The target is tetratricopeptide repeat domain 32, from Gnathostomata.

Its sequence is: MAVPRGRERGESPAALAMAQARFARGDFTEARELYSAFIGQCASHRSKCSPEDLATAYNNRGQTKYFSVDFYEAMDDYTSAIEILPNFEVPYYNRGLIRYRLGKVVWFFTFLFFV

We start from this minibinder: MTLRELAEELLEALEAKDYEEAEEIMKEMVKVKIEEDGPDSPEMREKGQKLLEEVISLLDEDPEESLAMLIAEAKKILSQ

Co-folded model of the target and the binder:
Amino acid sequence: MAVPRGRERGESPAALAMAQARFARGDFTEARELYSAFIGQCASHRSKCSPEDLATAYNNRGQTKYFSVDFYEAMDDYTSAIEILPNFEVPYYNRGLIRYRLGKVVWFFTFLFFV
Amino acid sequence: MTLRELAEELLEALEAKDYEEAEEIMKEMVKVKIEEDGPDSPEMREKGQKLLEEVISLLDEDPEESLAMLIAEAKKILSQ
């Protein structure tokens, strides 16, 4: 079955499935736009978006930004996912990984130029 | 050479994926920082060496991601 489980025709789930398909192809710009559209729809019709779907959209948009080398913007999206669903483990790991690696690089340049 | 000039050379080496040259440039940057900005102390040398080793370790473990992060930060510094 090529269609993700639980995918029913509806405004929210279909948009996430489309975004995920674009992400899997490496079309990170298109995936980012689709996740952003879903997030925007949730802002307009909050009662129609589950916290799980919204947090997933933020986390996955963060992933598109990570692969596009937008590390700080990716961390912002991971933080947004955490704020919506504090028990959602994945964005903590993703943000932590960036913080660890990017932190080493940033401290190296900070030492050279600012210390 | 100044630290800023070395950062320009580092960016070129990183974009060319010349890891050996990039490593040598980063070593020189730490040396220049300590010798020109001081203080040249055992504590500053140890701190510089630890930070250098951590970045080199990242390059060894995950070259593609580490390269991207180094390029992004070098560009950020040079844009200031």

Every structure and every change in binding here is a computed prediction, and none has been measured.

## Trial 1: A74M

We begin with A74M, in the binder's fourth helix, and predicted affinity increases. Both alanine and methionine touch the target's F109, but the longer, flexible methionine may cover that ring better. The gain comes even though binder L3 loses target L112 and F113, and binder I77 loses F114. This becomes our working design.

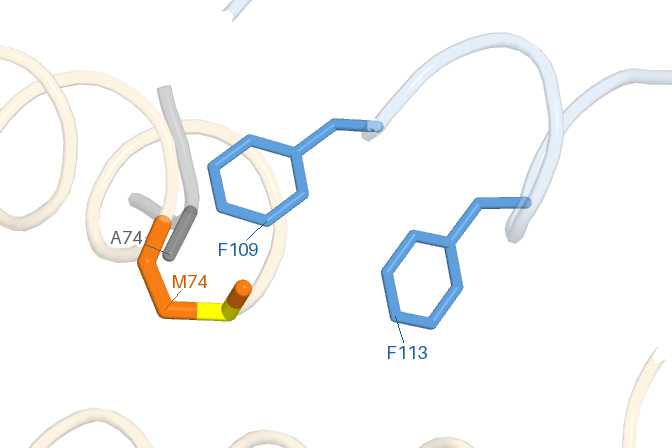
A74M is shown with the old side chain in gray, the new one in orange, and target F109 and F113 in blue. The close-ups each come from a single predicted structure, whose polar contacts are dashed; the discussion ignores those that don't recur across predictions.

## Trial 2: L51A and E54N

Next come L51A and E54N in helix 3, and the pair scores above the working design. Leucine reached the target's W107, F108 and F111, whereas alanine keeps only F108. Asparagine rests against target K104, which the glutamate was only grazing. Elsewhere, binder L3 regains its contacts, while V30 and L52 leave target F108. Smaller side chains may let the helices settle differently, though we cannot credit either mutation alone. We carry both forward.

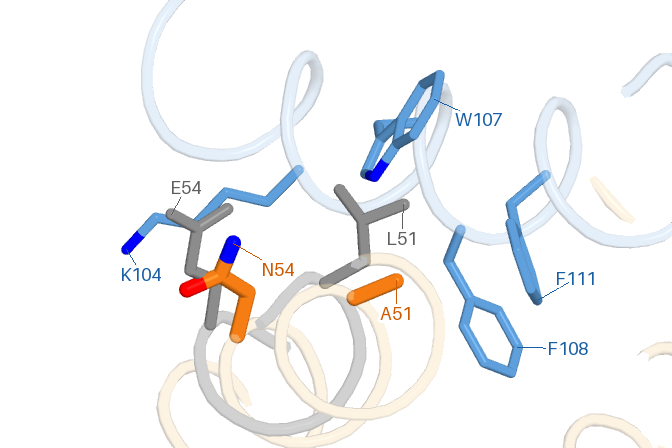
L51A and E54N appear with target K104, W107, F108 and F111.

## Trial 3: M26Y and K33R

M26Y and K33R, both in helix 2, are predicted to destabilize the complex greatly. Tyrosine keeps methionine's contact with target F108. Lysine lay along target F111 and L112 and hydrogen-bonded to the backbone of V115; arginine bonds to the backbone of F111 instead and also touches F114. The binder shifts, perhaps to accommodate the added bulk, and its A68 leaves target V69. We keep neither mutation.

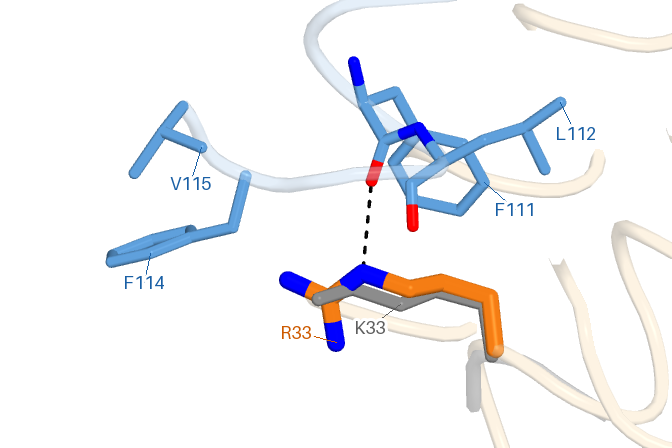
K33R is drawn with target F111, L112, F114 and V115.

## Trial 4: L3I and K33M

With L3I in helix 1 and K33M in helix 2, predicted affinity decreases sharply. Binder L3 normally meets target L112 and F113, but this variant cannot be placed reliably, so its contacts are unknown. Methionine cannot donate lysine's hydrogen bond to target V115, and isoleucine branches closer to the backbone than leucine. Either could matter, and both are dropped.

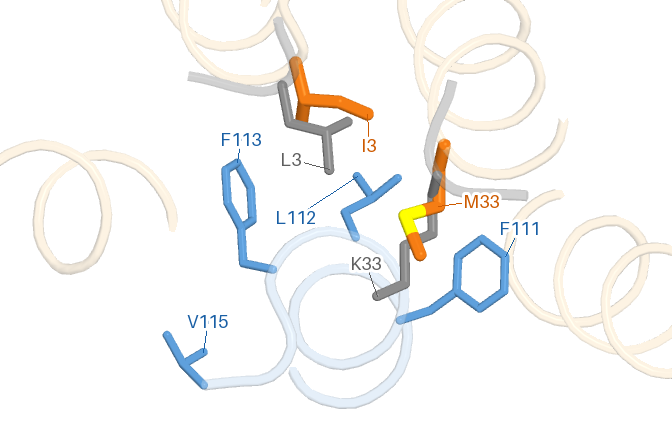
K33M and L3I are shown with target F111, L112, F113 and V115.

## Trial 5: K33S and D37P

Putting K33S and D37P into helix 2 gives what is expected to be a weaker binder. The short serine keeps target L112 but loses F111 and the hydrogen bond to V115. Aspartate only brushed V115, and proline makes no lasting contact, though it may disturb the helix. The working design stands.

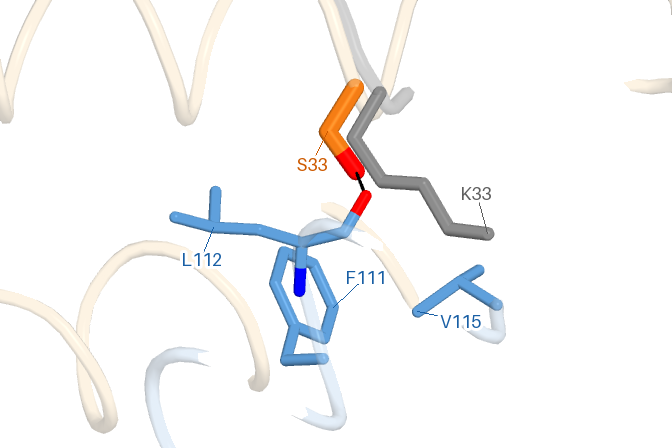
Here is K33S with target F111, L112 and V115.

## Trial 6: L3F and M44Y

Now take L3F in helix 1 and M44Y in helix 3. The variant scores below the working design and is set aside. The new rings keep the old target partners, L112 and F113 for position 3 and F111 for position 44. Farther away, target R101 trades its bonds to binder L58, E61 and S66 for a salt bridge with D62. That rearrangement may be the cost of fitting larger side chains.

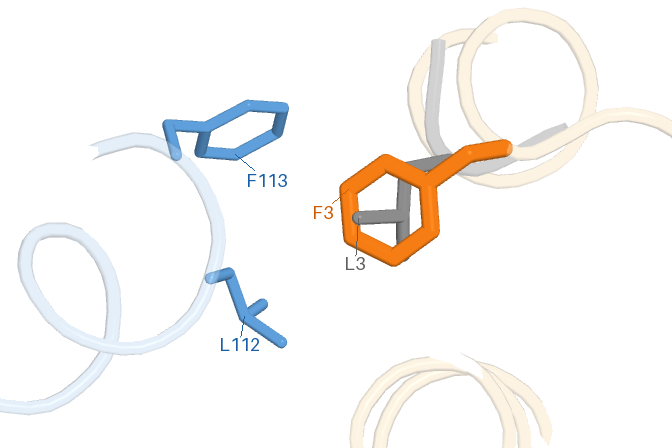
L3F appears beside target L112 and F113.

## Trial 7: K47N and L58Y

The helix 3 pair K47N and L58Y scores far below the working design, which stays as it is. Lysine had contacted target F111, while leucine lay against R101 and K104, with a backbone hydrogen bond to R101. We have no trustworthy arrangement for the variant. Asparagine may be too short, or tyrosine too bulky, to preserve that fit.

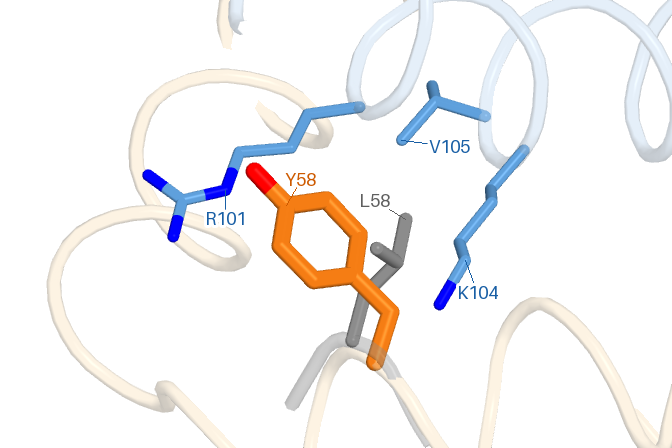
L58Y is drawn with target R101, K104 and V105.

## Trial 8: L10K and M74E

L10K in helix 1 comes with M74E in helix 4, and predicted affinity decreases steeply. Both original side chains touch the target's F109. The variant's placement is uncertain, but a likely explanation is that charged groups are costly to bury against a nonpolar ring. We retain leucine and methionine.

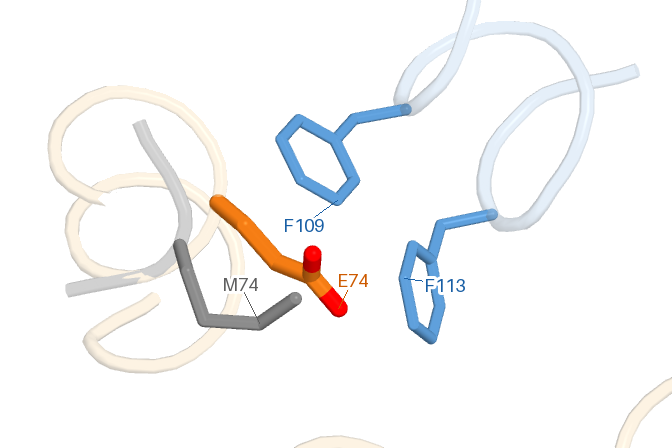
M74E is shown with target F109 and F113, with the variant overlaid on the earlier design's pose.

## Trial 9: M26F and E73D

A design with M26F in helix 2 and E73D in helix 4 is expected to be a much weaker binder. Binder M26 touches target F108, while binder E73 hydrogen-bonds to Y72 and lies against L102, V105, V106 and F109. Aspartate, one carbon shorter, may fall short of Y72, and phenylalanine may crowd F108. Without a dependable structure, these remain guesses. Neither mutation stays.

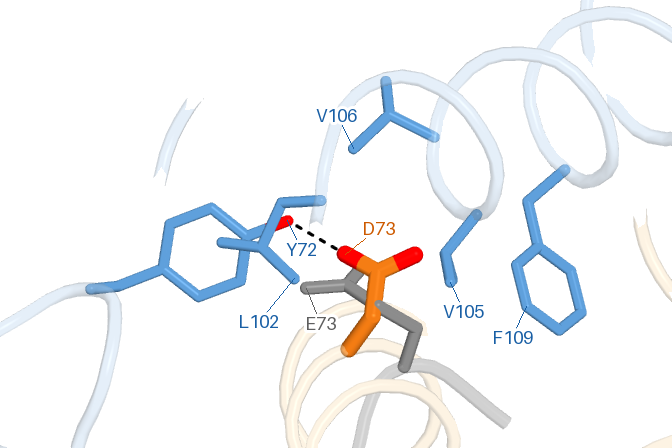
E73D appears with target Y72, L102, V105, V106 and F109.

## Trial 10: S57D and A72Q

Together, S57D in helix 3 and A72Q in helix 4 are predicted to stabilize the complex. Position 57 makes no persistent target contact before or after. At 72, alanine grazed target V69, and glutamine extends that light touch to F71, Y72 and L102. Binder V30 regains target F108, while binder I77 loses F109. These contacts do not clearly explain the improvement. Both mutations join the working design.

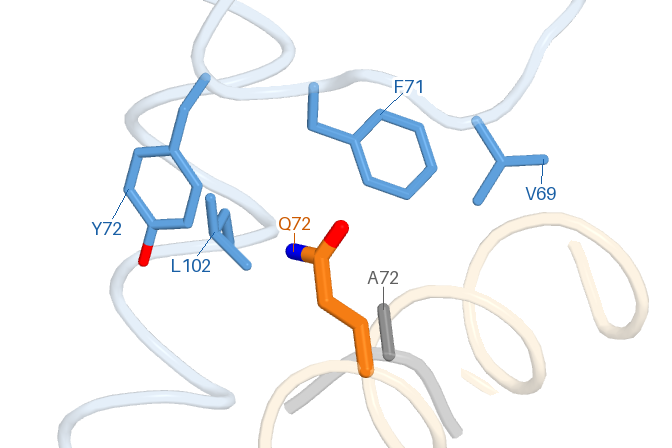
A72Q is shown with target V69, F71, Y72 and L102.

## Trial 11: M26W

On its own, M26W in helix 2 scores far below the working design, so methionine stays. Its contact was with target F108, and where tryptophan would sit is unclear. The result matches those with tyrosine and phenylalanine, but this time the mutation is isolated. We can infer that the position suits a slim, flexible chain better than a ring.

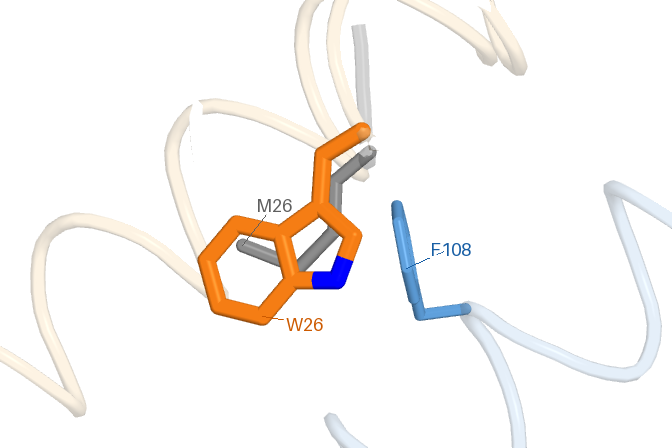
Here is M26W with target F108.

## Trial 12: G48W

G48W, in helix 3, brings a large decrease in predicted affinity. Glycine scarcely reached target F111, whereas tryptophan contacts both F111 and L112. Binder L52 and I77 gain contacts too, but K33 loses target F111, and L58 loses its backbone bond to target R101. The ring may be wedging into space its neighbors need, so added contact need not mean a better fit. We keep glycine.

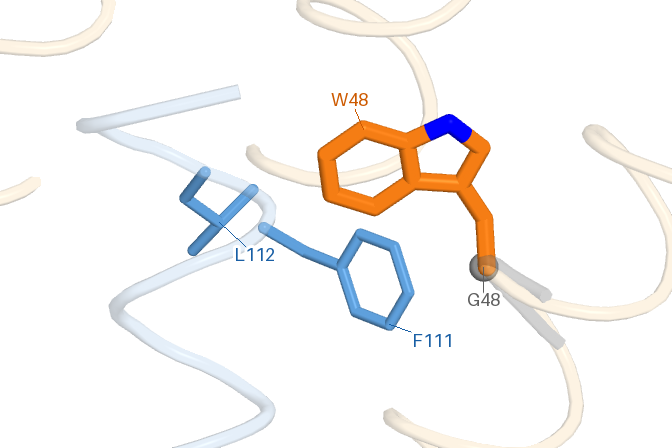
G48W is drawn beside target F111 and L112.

## Trial 13: S66Y

The mutation S66Y, in the binder's fourth helix, is predicted to destabilize the complex severely. Serine hydrogen-bonded to target R101; tyrosine finds no stable partner on the target. Binder L58 also loses its bond to R101, and binder L3 leaves L112. Both side chains carry a hydroxyl, but tyrosine probably holds it too far out. Serine remains.

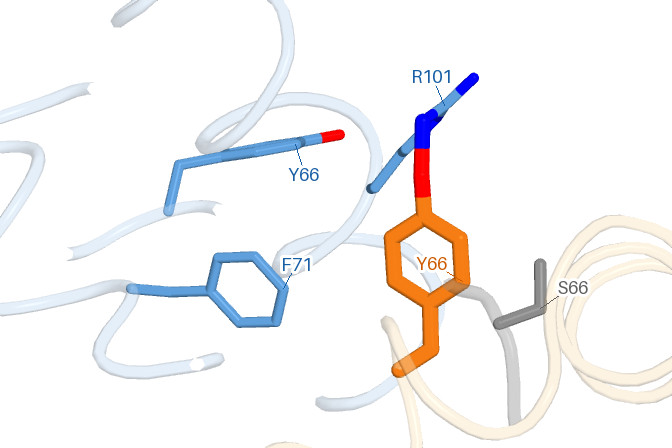
Binder S66Y appears with the target's own Y66, F71 and R101.

## Trial 14: E65T

With E65T in helix 4, predicted affinity is essentially unchanged. Threonine preserves the hydrogen bond to target Y66 and the contacts with Y66 and F71, but gives up the salt bridge to R101. That arginine also loses its bonds to binder L58, E61 and S66. Its new salt bridge with binder D62 may compensate, along with added nonpolar contacts from binder M69 and I77. The working design keeps glutamate.

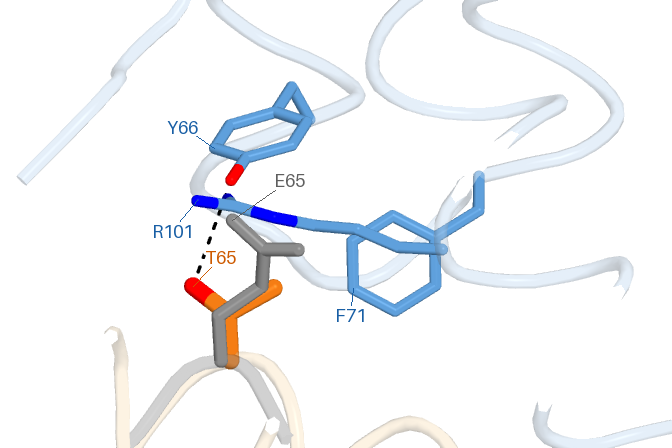
E65T is shown with target Y66, F71 and R101.

## Trial 15: K33I and L70M

Combining K33I in helix 2 with L70M in helix 4 yields a design expected to bind far more weakly. Isoleucine still touches target F111 and L112 but cannot hydrogen-bond to V115. Methionine keeps leucine's target partners, V105 and F109, while several contacts rearrange elsewhere. The lost bond is a plausible cause, though position 33 has not been changed alone. We discard both.

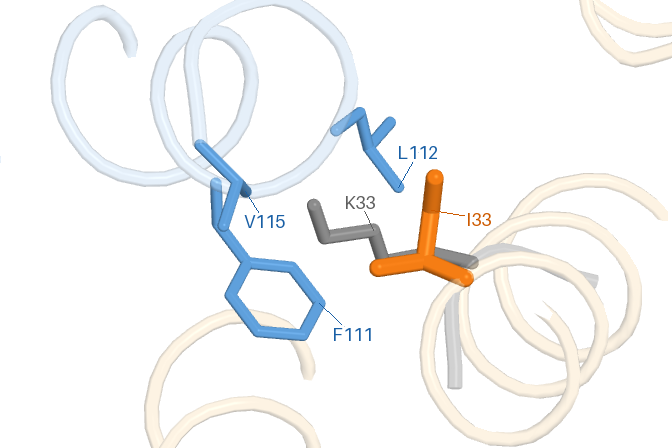
K33I is drawn with target F111, L112 and V115.

## Trial 16: E73Q and I77V

E73Q and I77V, both in helix 4, score below the working design and are not kept. Glutamine holds on to target V105, V106 and F109, but loses L102 and Y72, including the hydrogen bond. Valine keeps target F113 and exchanges F114 for F109. Binder Q72 gains a bond to the backbone of target V69, apparently too little to compensate. A charged carboxylate may be the better partner for the tyrosine hydroxyl.

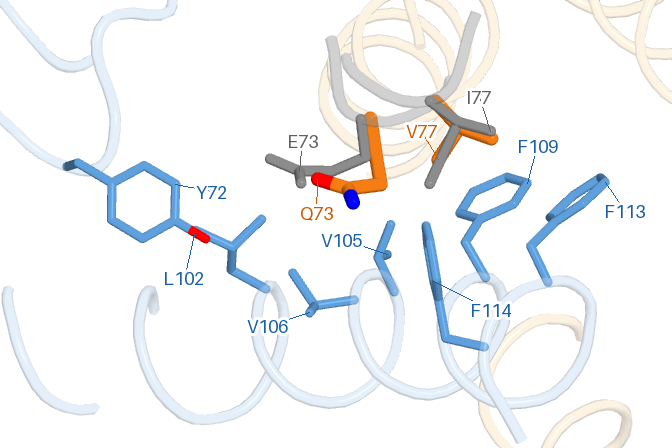
E73Q and I77V appear with target Y72, L102, V105, V106, F109, F113 and F114.

## Trial 17: M29I and E73F

When M29I in helix 2 is paired with E73F in helix 4, predicted affinity decreases greatly. Methionine had rested against target L112 and F113, and the variant's binding geometry is unresolved. Phenylalanine cannot replace glutamate's hydrogen bond to target Y72, and the branched isoleucine may fit less readily than methionine. Neither is adopted.

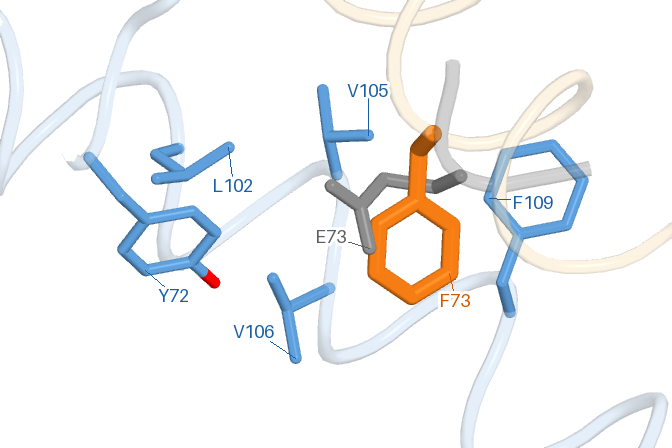
E73F is shown with target Y72, L102, V105, V106 and F109.

## What this target wants

The best design comes from trial 10. It carries L51A, E54N, S57D, A72Q and A74M, scores far above the start, and has a confidently predicted interface.

Its sequence is: MTLRELAEELLEALEAKDYEEAEEIMKEMVKVKIEEDGPDSPEMREKGQKALENVIDLLDEDPEESLAMLIQEMKKILSQ

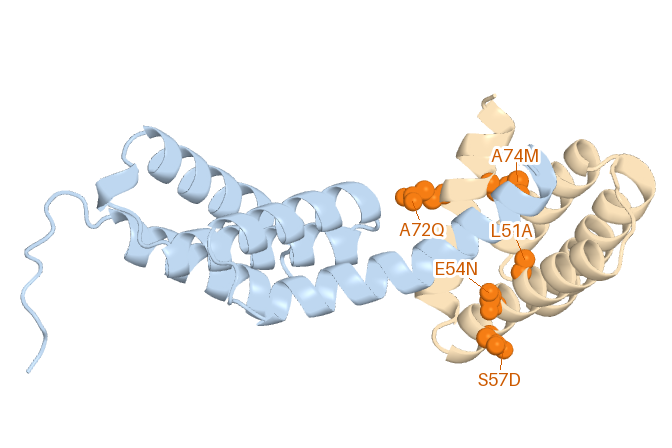
The whole final complex shows the target in pale blue, the binder in pale orange, and side chains that differ from the start as orange spheres.

The predictions favor nonaromatic, hydrophobic side chains around the target's ring-rich helix. Binder L10, L70 and M74 meet F109; binder M26, V30, A51 and V55 surround F108; and binder L3, M29 and I77 cover the stretch from L112 to F114. Target F111 rests against binder K33, M44 and K47.

Around that core, they favor polar groups with the right reach: lysine at 33 for the backbone of target V115, glutamate at 73 for target Y72, and serine at 66 for target R101. Binder L58, E61 and E65 also engage that arginine, although threonine does about as well at 65. The case for K33 and E73 is consistent but rests on paired mutations.

What the predictions most clearly disfavor is a large ring at binder position 26, 48 or 66. Paired trials also caution against charges at 10 and 74. Although this target presents many aromatic residues, every variant that adds one to the binder scores lower, so the modelled preference is for small or flexible side chains that leave the target's rings room.